The binder covers a surface of the target where acidic side chains sit among aromatic ones, with a histidine and a few exposed backbone groups between them. The target is the phenylalanyl-tRNA synthetase alpha subunit from Flavobacterium, possibly a single domain of it; the whole enzyme loads phenylalanine onto its tRNA.

Target sequence: MLIKDDYKQFSLTINSYEFQFSNFKEDLNWLNITIYAQDYENRWKSSGAFLNTFELVNLYNWFLALKNDSMLSSTRIDFLEHELSFSYKGNEQILIVNLDFNFHPNKDKYVYGVDEEYKINFDLKSLELESILSSLEKDLKKYPIR

The binder is a 74-residue helical miniprotein. Helix 1 lies over target residues 23 to 27, helix 3 runs past D78 to H82 and on to the 100 to 117 region, and helix 4 reaches E18, W30, E81 and Y112.

Starting binder: DEELDYIREKIERVAEANGATPDEVAEKIYALAEQVDDGDRDQTRRALRVLYDLFPNARDAVSRAFNVAIRRLN

Predicted complex (target, then binder):
Amino acid sequence: MLIKDDYKQFSLTINSYEFQFSNFKEDLNWLNITIYAQDYENRWKSSGAFLNTFELVNLYNWFLALKNDSMLSSTRIDFLEHELSFSYKGNEQILIVNLDFNFHPNKDKYVYGVDEEYKINFDLKSLELESILSSLEKDLKKYPIR
Amino acid sequence: DEELDYIREKIERVAEANGATPDEVAEKIYALAEQVDDGDRDQTRRALRVLYDLFPNARDAVSRAFNVAIRRLN
Repeated sequence: MLIKDDYKQFSLTINSYEFQFSNFKEDLNWLNITIYAQDYENRWKSSGAFLNTFELVNLYNWFLALKNDSMLSSTRIDFLEHELSFSYKGNEQILIVNLDFNFHPNKDKYVYGVDEEYKINFDLKSLELESILSSLEKDLKKYPIR
Repeated sequence: DEELDYIREKIERVAEANGATPDEVAEKIYALAEQVDDGDRDQTRRALRVLYDLFPNARDAVSRAFNVAIRRLN
């Protein structure tokens, strides 16, 4: 999916399942993902198995709720791996991409206990939510829960 | 018990990647998991920061072992 305005962007690409086969059910649904992020100060790319198929479904539904305006109050979606999350400030209609640990722009210089999650803000009104939802729907069809 | 085999495998990966023993890794993971309420994002995030400082390599295995430990203790 792609979230962008005139000056900033964030993209999430699903590369593959992490494991084609596993003896552990826990491992069947992890996805290898790549993020690309750009704002006024930073531009970076990072990859890892930091999202699963159940969480992808939840992310789709979270964005669907934003499009349908049913989430007028502030809300947040979190994942098991804490590299990625999304926040919405309902009063301001601001979507926030939160990036931490391996997805933080300072990943090689990241100081655990000091550095906080990195935030990229987008005005919801400037976003193409239909395009975001269409992209996530294609990903859900390509990477179903197994 | 598949869940116990899973966390053991992840702990062994963490131990190998960081030059630690599996017992050292398990001790830290369970000690921190005992302090975290399941579903408490801030507690989990703070604990993961400590674990990643102690075991900077194979962080996917660190987090997965930690999340299973939380689940088993709650």

The structures here are models, and the binding effects are predictions made by scoring those modelled interfaces; nothing is measured, and whether any design really binds is unknown. Each design is built on the reference, the best so far, and replaces it only if it is predicted to bind better.

The first design carries K10S. In the reference, K10 on helix 1 forms a salt bridge with target D27. When you put K10S into the binder, predicted affinity for the target falls by a large margin. The model gives no reliable placement for S10. Serine is short and uncharged, so the likely loss is the charge pairing with D27. The reference stays.

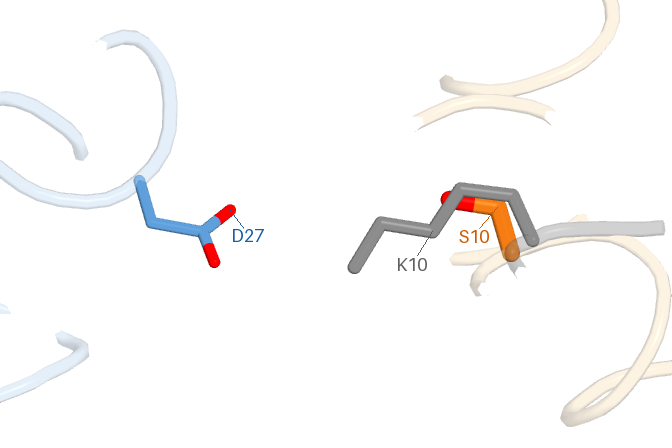
K10S on the binder, with the old side chain gray, the new one orange and target residue D27 blue. These views use one predicted model apiece and draw its polar contacts as dashes; the text follows the consensus of the predictions, so the two can differ.

The next edit is N67Y, on helix 4, where N67 rests against target L80. Model check on N67Y: predicted affinity flat. Y67 keeps the L80 contact and adds hydrogen bonds to the L80 backbone and to H82, but R45 and R49 both lose their salt bridges with target E116. These gains and losses may offset each other. The edit is not carried forward.

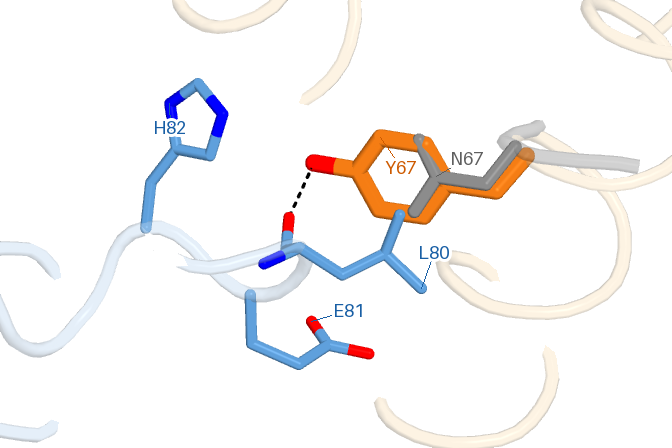
N67Y beside target residues L80, E81 and H82.

Four edits now come together: R41H/R59L/R64M/R71Y. R41 pairs with target D78 and E117, R59 hydrogen-bonds to Y112 and packs on it, R64 pairs with E18, D27 and E81 while covering W30, and R71 pairs with E26. From what the model says, the set likely diminishes binding, and strongly. No dependable interface emerges to read contacts from. Up to four positive charges leave an acidic surface at once, which probably hurts, but the design cannot say which one matters most. The reference is unchanged.

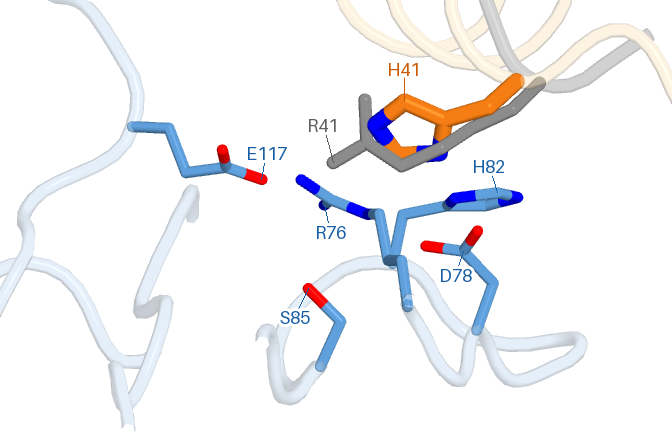
R41H, one of four edits made together, near target residues R76, D78, H82, S85 and E117.

R45M tests one arginine by itself. R45, on helix 3, forms salt bridges with target D100 and E116. The consequence of R45M is much weaker predicted binding. The model is unsure where M45 sits. Methionine has length but no charge, so it cannot pair with these acids, which is the probable reason. R45 stays.

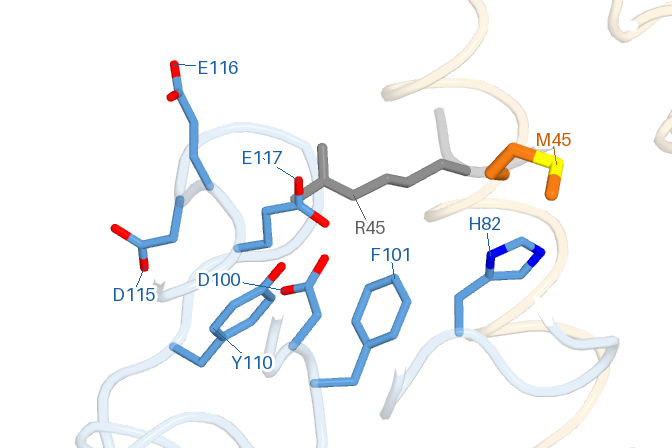
R45M near target residues H82, D100, F101, Y110, D115, E116 and E117.

One turn further along helix 3, L48 packs on target H82. A change is made to the binder here: L48K. The predicted outcome for binding is a large improvement. K48 still packs on H82, now also touches F101, and forms a salt bridge with E81. R41 shifts too, losing E117 but gaining a hydrogen bond to the F79 backbone, while R45 gives up E116. The new charge pairing with E81 is the likeliest source of the gain. L48K joins the reference.

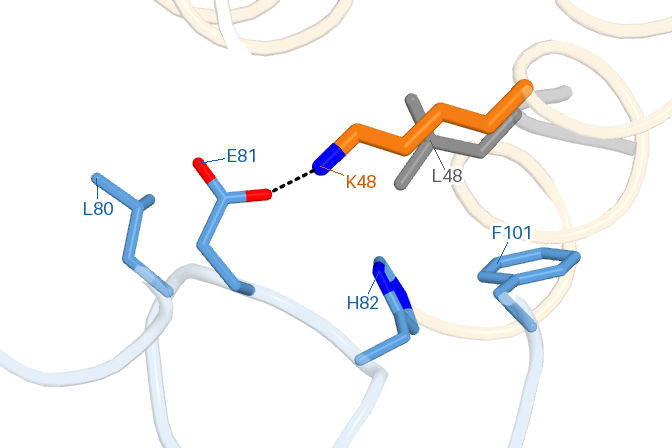
L48K near target residues L80, E81, H82 and F101.

The next design combines E2Q/K48E/D60N/R64Q. E2 hydrogen-bonds to the backbone of target K25, K48 pairs with E81, D60 sits near E18 with like charge, and R64 pairs with E18 and E81, packs on W30 and bonds to the A49 backbone. Given these edits, the variant is expected to fall far short of the reference in binding the target. The predicted interface is too uncertain to interpret. K48E would set a negative charge near E81, and R64Q removes a positive one; either could contribute, and neither is isolated. The reference holds.

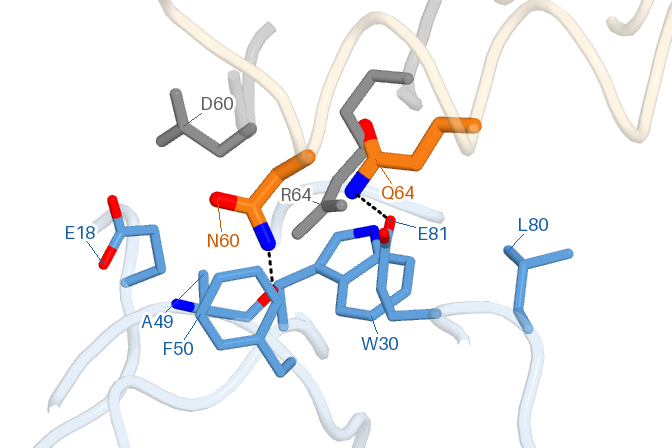
R64Q and D60N near target residues E18, W30, A49, F50, L80 and E81.

Another set follows: E2P/K10E/K48Q/R71K. The reference residues reach the K25 backbone, D27, E81 and E26 respectively. When you put this set into the binder, predicted affinity for the target falls sharply. The binder settles in a different pose: P2 packs on target V114, E10 has no lasting contact, Q48 only grazes E81, and K71 moves to Y110 and Y112. Losing positive charge at positions 10 and 48 may be part of the cause, though the four edits cannot be separated. None is kept.

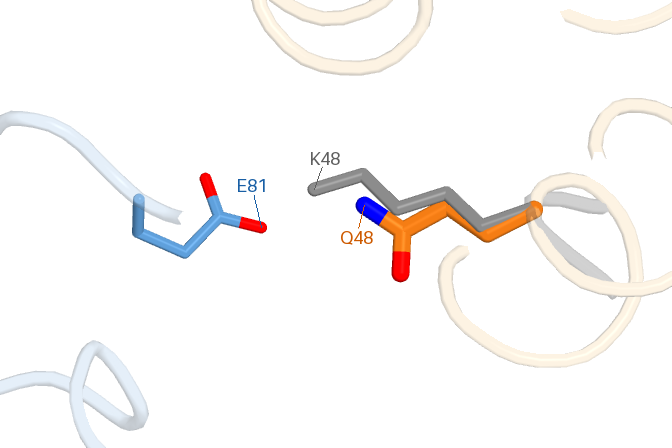
K48Q near target residue E81, with the old binder laid onto the new pose.

The edits E3D/E27D/T44D/D53N come next. Of the four original residues, only T44 touches the target, packing on H82. Model check on E3D/E27D/T44D/D53N: predicted affinity up, by a clear step. D44 keeps the packing and adds a hydrogen bond to H82, N53 lightly meets Y112, and positions 3 and 27 still touch nothing. R41 also gains a hydrogen bond to H82, though it loses its salt bridge with D78. The polar contact from D44 may help, but the credit belongs to the set. All four edits enter the reference.

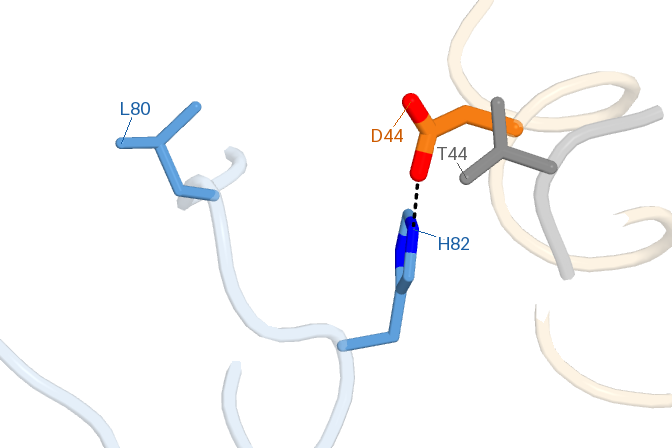
T44D near target residues L80 and H82.

The next group is Y6R/D44N/R64I/V68G. Y6 packs on target F24, E26 and D27 and hydrogen-bonds to D27; D44 holds H82; R64 pairs with E18 and E81 and covers W30; V68 packs on E26. From what the model says, the group likely diminishes binding, again by a wide margin. The variant has no trustworthy pose. R64I removes a charge that faces two acids, a plausible contributor, but the group hides each edit's share. The reference stands.

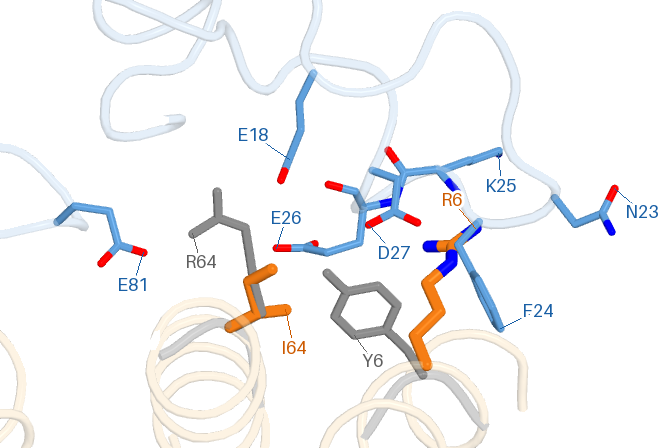
Y6R and R64I near target residues E18, N23, F24, K25, E26, D27 and E81, with the variant laid onto the earlier design's pose.

K10S returns in company: K10S/N53Q/R59E/R71L. K10 pairs with target D27, N53 brushes Y112, R59 hydrogen-bonds to Y112 and packs on it, and R71 pairs with E26. The consequence of the set is much weaker predicted binding. Its contacts cannot be assigned with confidence. K10S is costly when modelled alone, so it probably contributes here; the other three remain untested by this design. Nothing carries forward.

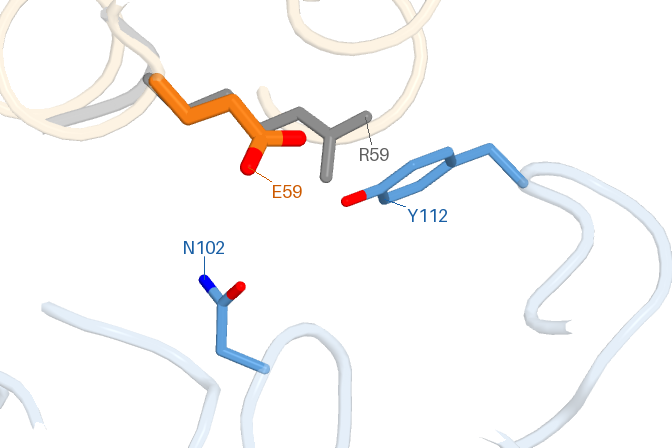
R59E near target residues N102 and Y112, with the variant laid onto the earlier design's pose.

A single change is then made to the binder: R41N. R41 packs on target D78, hydrogen-bonds to H82 and reaches the backbones of F79 and L80. The predicted outcome for binding is a plain decline. N41 still contacts D78 and H82, but the two backbone bonds go, along with R45's salt bridge to D100 and R49's bond to the D115 backbone. Asparagine is shorter and neutral, so it probably cannot replace the arginine's reach. R41 remains.

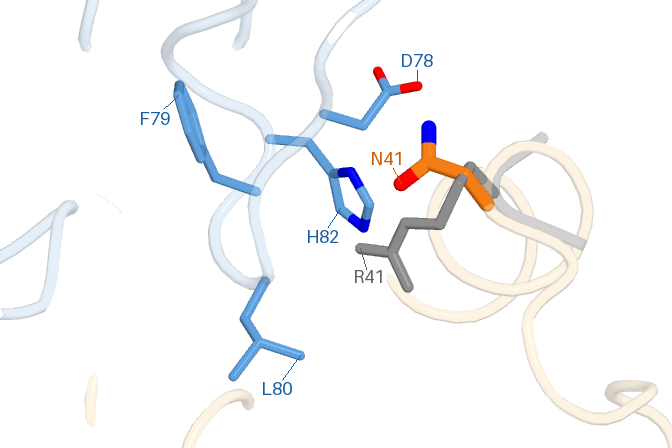
R41N near target residues D78, F79, L80 and H82.

R59P takes away the helix 4 arginine that packs on target Y112 and hydrogen-bonds to it. Given R59P, the variant is expected to roughly equal the reference in binding the target. P59 makes no lasting contact, and R49 loses its salt bridge with E116. The lost contacts alone would suggest a cost, so they don't explain the flat result. The reference keeps R59.

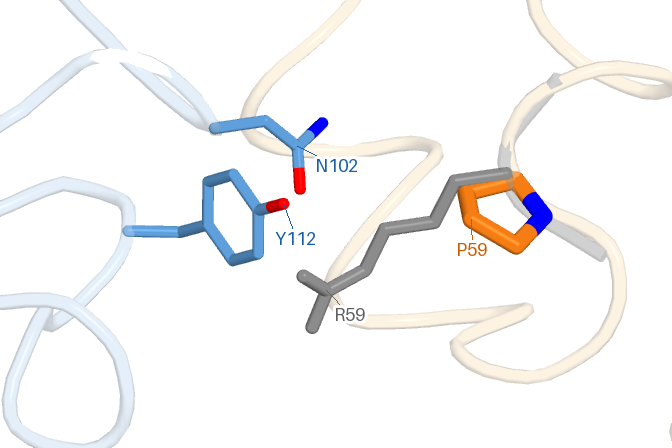
R59P near target residues N102 and Y112.

Q35, on helix 2, has no steady contact with the target, and the edit is Q35G. When you put Q35G into the binder, predicted affinity for the target holds about level. G35 makes no contact either, which fits a position away from the interface. The reference is unchanged.

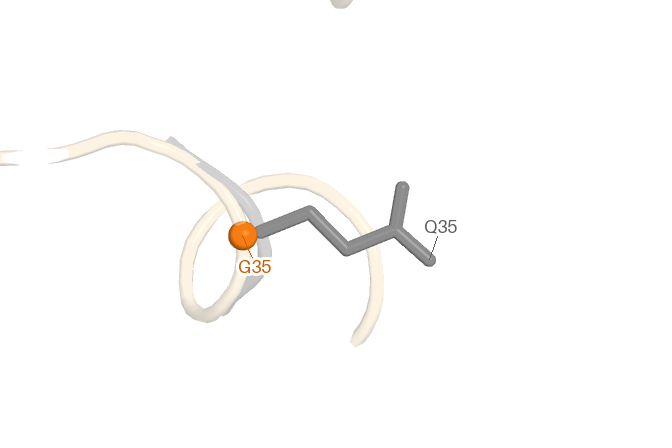
Q35G, with no target residue close enough to be drawn.

Four more edits come as a set: R41N/R45T/R64Y/V68H. R41 works around target D78 to H82, R45 pairs with D100 and E117 and packs on H82 and F101, R64 pairs with E18 and E81, and V68 packs on E26. Model check on R41N/R45T/R64Y/V68H: predicted affinity far down. The pose shifts. N41 and T45 keep only packing contacts, Y64 and H68 lose the target, and E2 and Y6 let go of F24. Removing three arginines from an acidic surface is a likely cause, with their shares unknown. The reference stays.

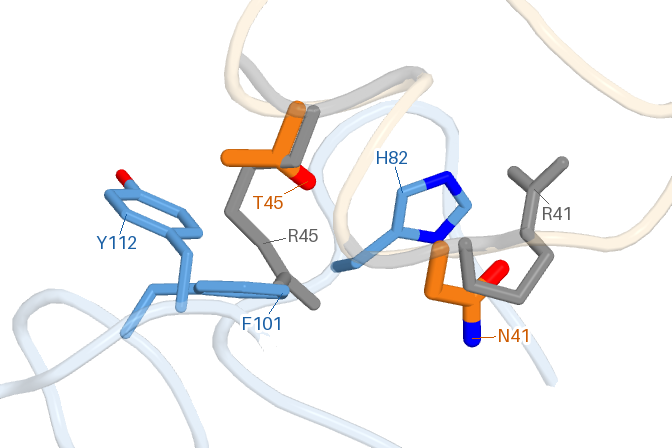
R45T and R41N near target residues H82, F101 and Y112, with the old binder laid onto the new pose.

D44F replaces the aspartate that packs on target H82 and hydrogen-bonds to it. From what the model says, D44F likely diminishes binding, by a plain rather than large amount. F44 packs on L80 and H82, but its side chain cannot hydrogen-bond, and R41 and R45 each lose a hydrogen bond nearby. More packing apparently does not repay the lost polar contacts. D44 is retained.

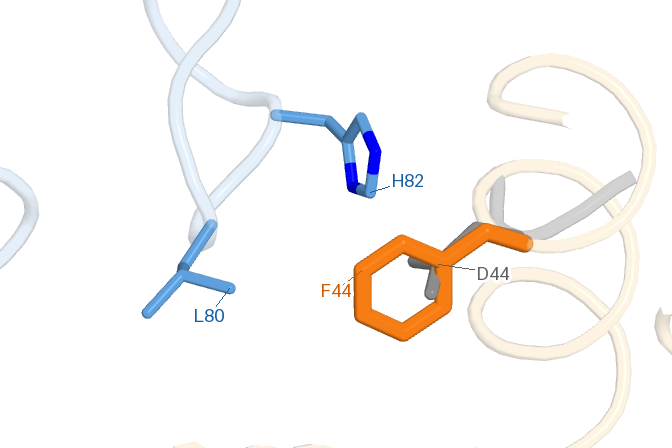
D44F near target residues L80 and H82.

The next set is E2K/R45Q/R49L/S63L. E2 bonds to the K25 backbone, R45 pairs with target D100 and E117, R49 pairs with D100 and E116 while packing on F101 and Y112, and S63 hydrogen-bonds to E81. The consequence of the set is much weaker predicted binding. K2 barely reaches F24, Q45 keeps only H82, and L49 and L63 pack without polar contacts. The loss of R45's charge is a reasonable suspect, given the modelled cost of R45M, but the set does not isolate it. No edit is adopted.

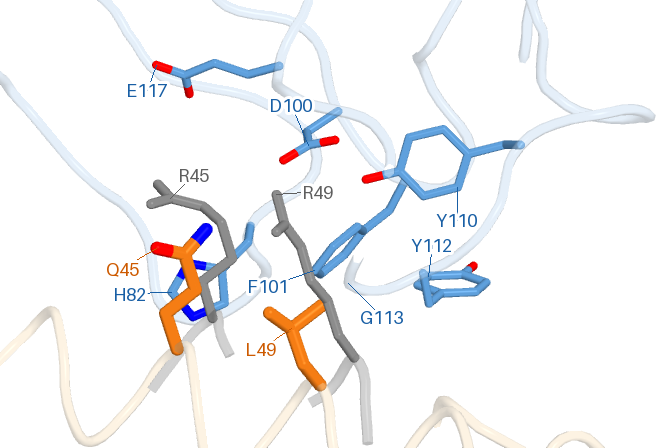
R45Q and R49L near target residues H82, D100, F101, Y110, Y112, G113 and E117.

On helix 1, E9 packs on target F24. A change is made to the binder: E9L. The predicted outcome for binding is essentially no change. L9 packs on F24 as before, which may be why little moves. K10's salt bridge with D27 disappears from this model without a matching penalty, a caution against resting the whole case for K10 on that one contact. The reference keeps E9.

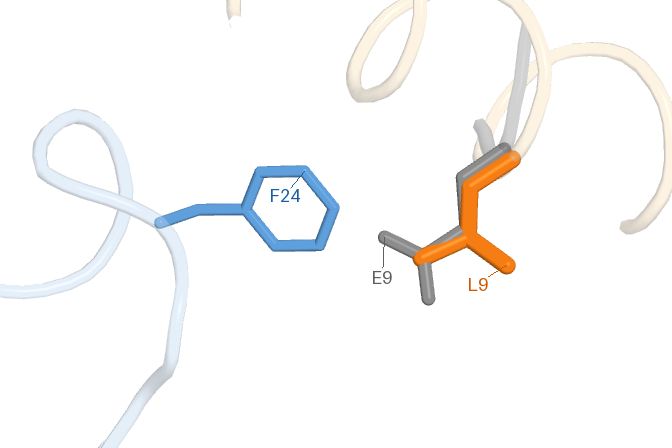
E9L near target residue F24.

R49A trims the helix 3 arginine that pairs with target D100 and E116, packs on F101 and Y112, and bonds to the D115 backbone. Given R49A, the variant is expected to clearly surpass the reference in binding the target. A49 keeps only Y112. R45 loses E117 but gains hydrogen bonds to Y110 and the D115 backbone. The smaller side chain may leave R45 room to take over part of R49's work. R49A enters the reference.

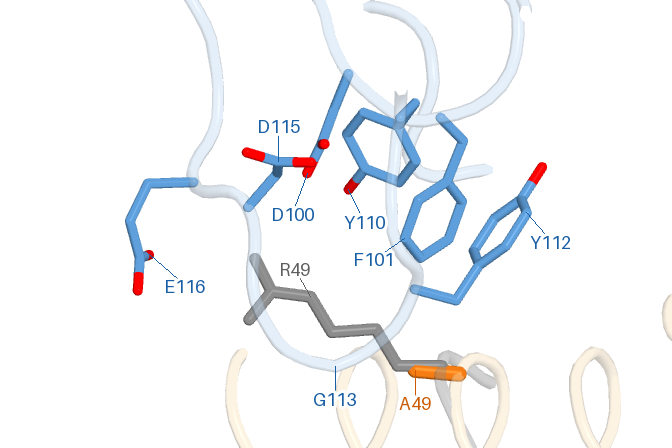
R49A near target residues D100, F101, Y110, Y112, G113, D115 and E116.

E9D shortens the acid that packs on target F24 and sits near D27 with like charge. When you put E9D into the binder, predicted affinity for the target holds about level. D9 still packs on F24, and E2 now touches K25. The charge is the same and the main contact survives, so a small effect is unsurprising. The edit is left out.

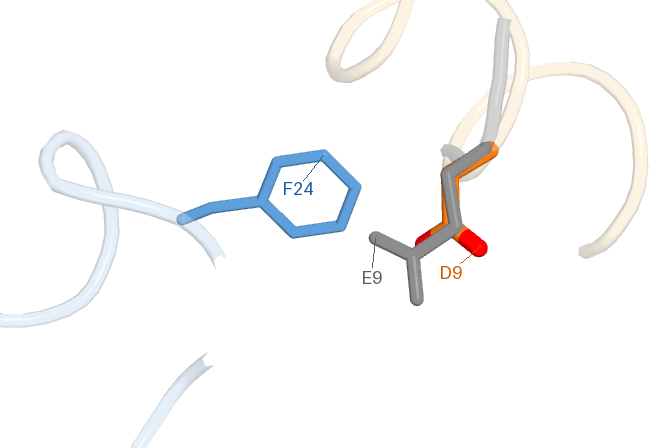
E9D near target residue F24.

The overall best is therefore the R49A design, which also carries L48K and E3D/E27D/T44D/D53N. It is predicted to bind far better than the starting binder.

Final binder: DEDLDYIREKIERVAEANGATPDEVADKIYALAEQVDDGDRDQDRRAKAVLYNLFPNARDAVSRAFNVAIRRLN

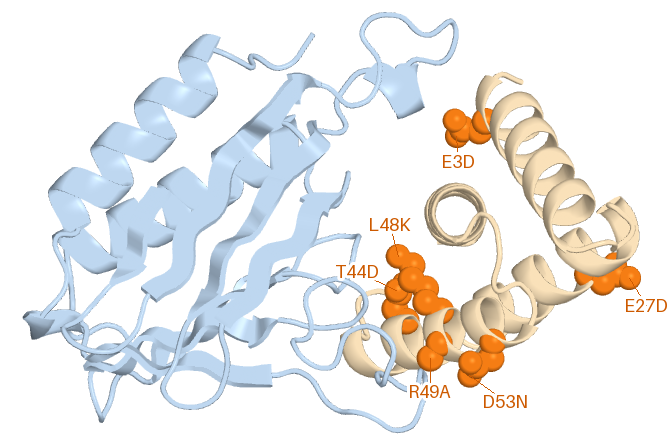
The whole final complex, with the target pale blue, the binder pale orange and the side chains that differ from the start shown as orange spheres.

For this target, the predictions favor positive charge placed against its acids. Binder position 48 wants lysine, which can pair with target E81; leucine is predicted to be much weaker there. Position 45 wants arginine, near D100, F101 and Y110, and position 10 wants lysine near D27; neutral replacements for either are predicted to be costly even alone. Position 41 favors arginine over asparagine. R64, facing E18, E81 and W30, looks worth keeping, but it was only ever changed alongside other residues, so that advice is tentative, as it is for R71 near E26.

More arginine is not always better: at position 49, beside Y112, small alanine is favored once R45 can cover the neighboring groups. Position 44 favors aspartate, which can hydrogen-bond to H82, over phenylalanine; its gain over threonine came within a set. Positions 9, 35, 59 and 67 tolerate the single edits tried, so they are poor places to seek large gains, though a negative charge at 59 appeared only in a failing set. Above all, avoid stripping several positive side chains from this surface at once, and avoid trading a polar contact for greasy bulk beside H82.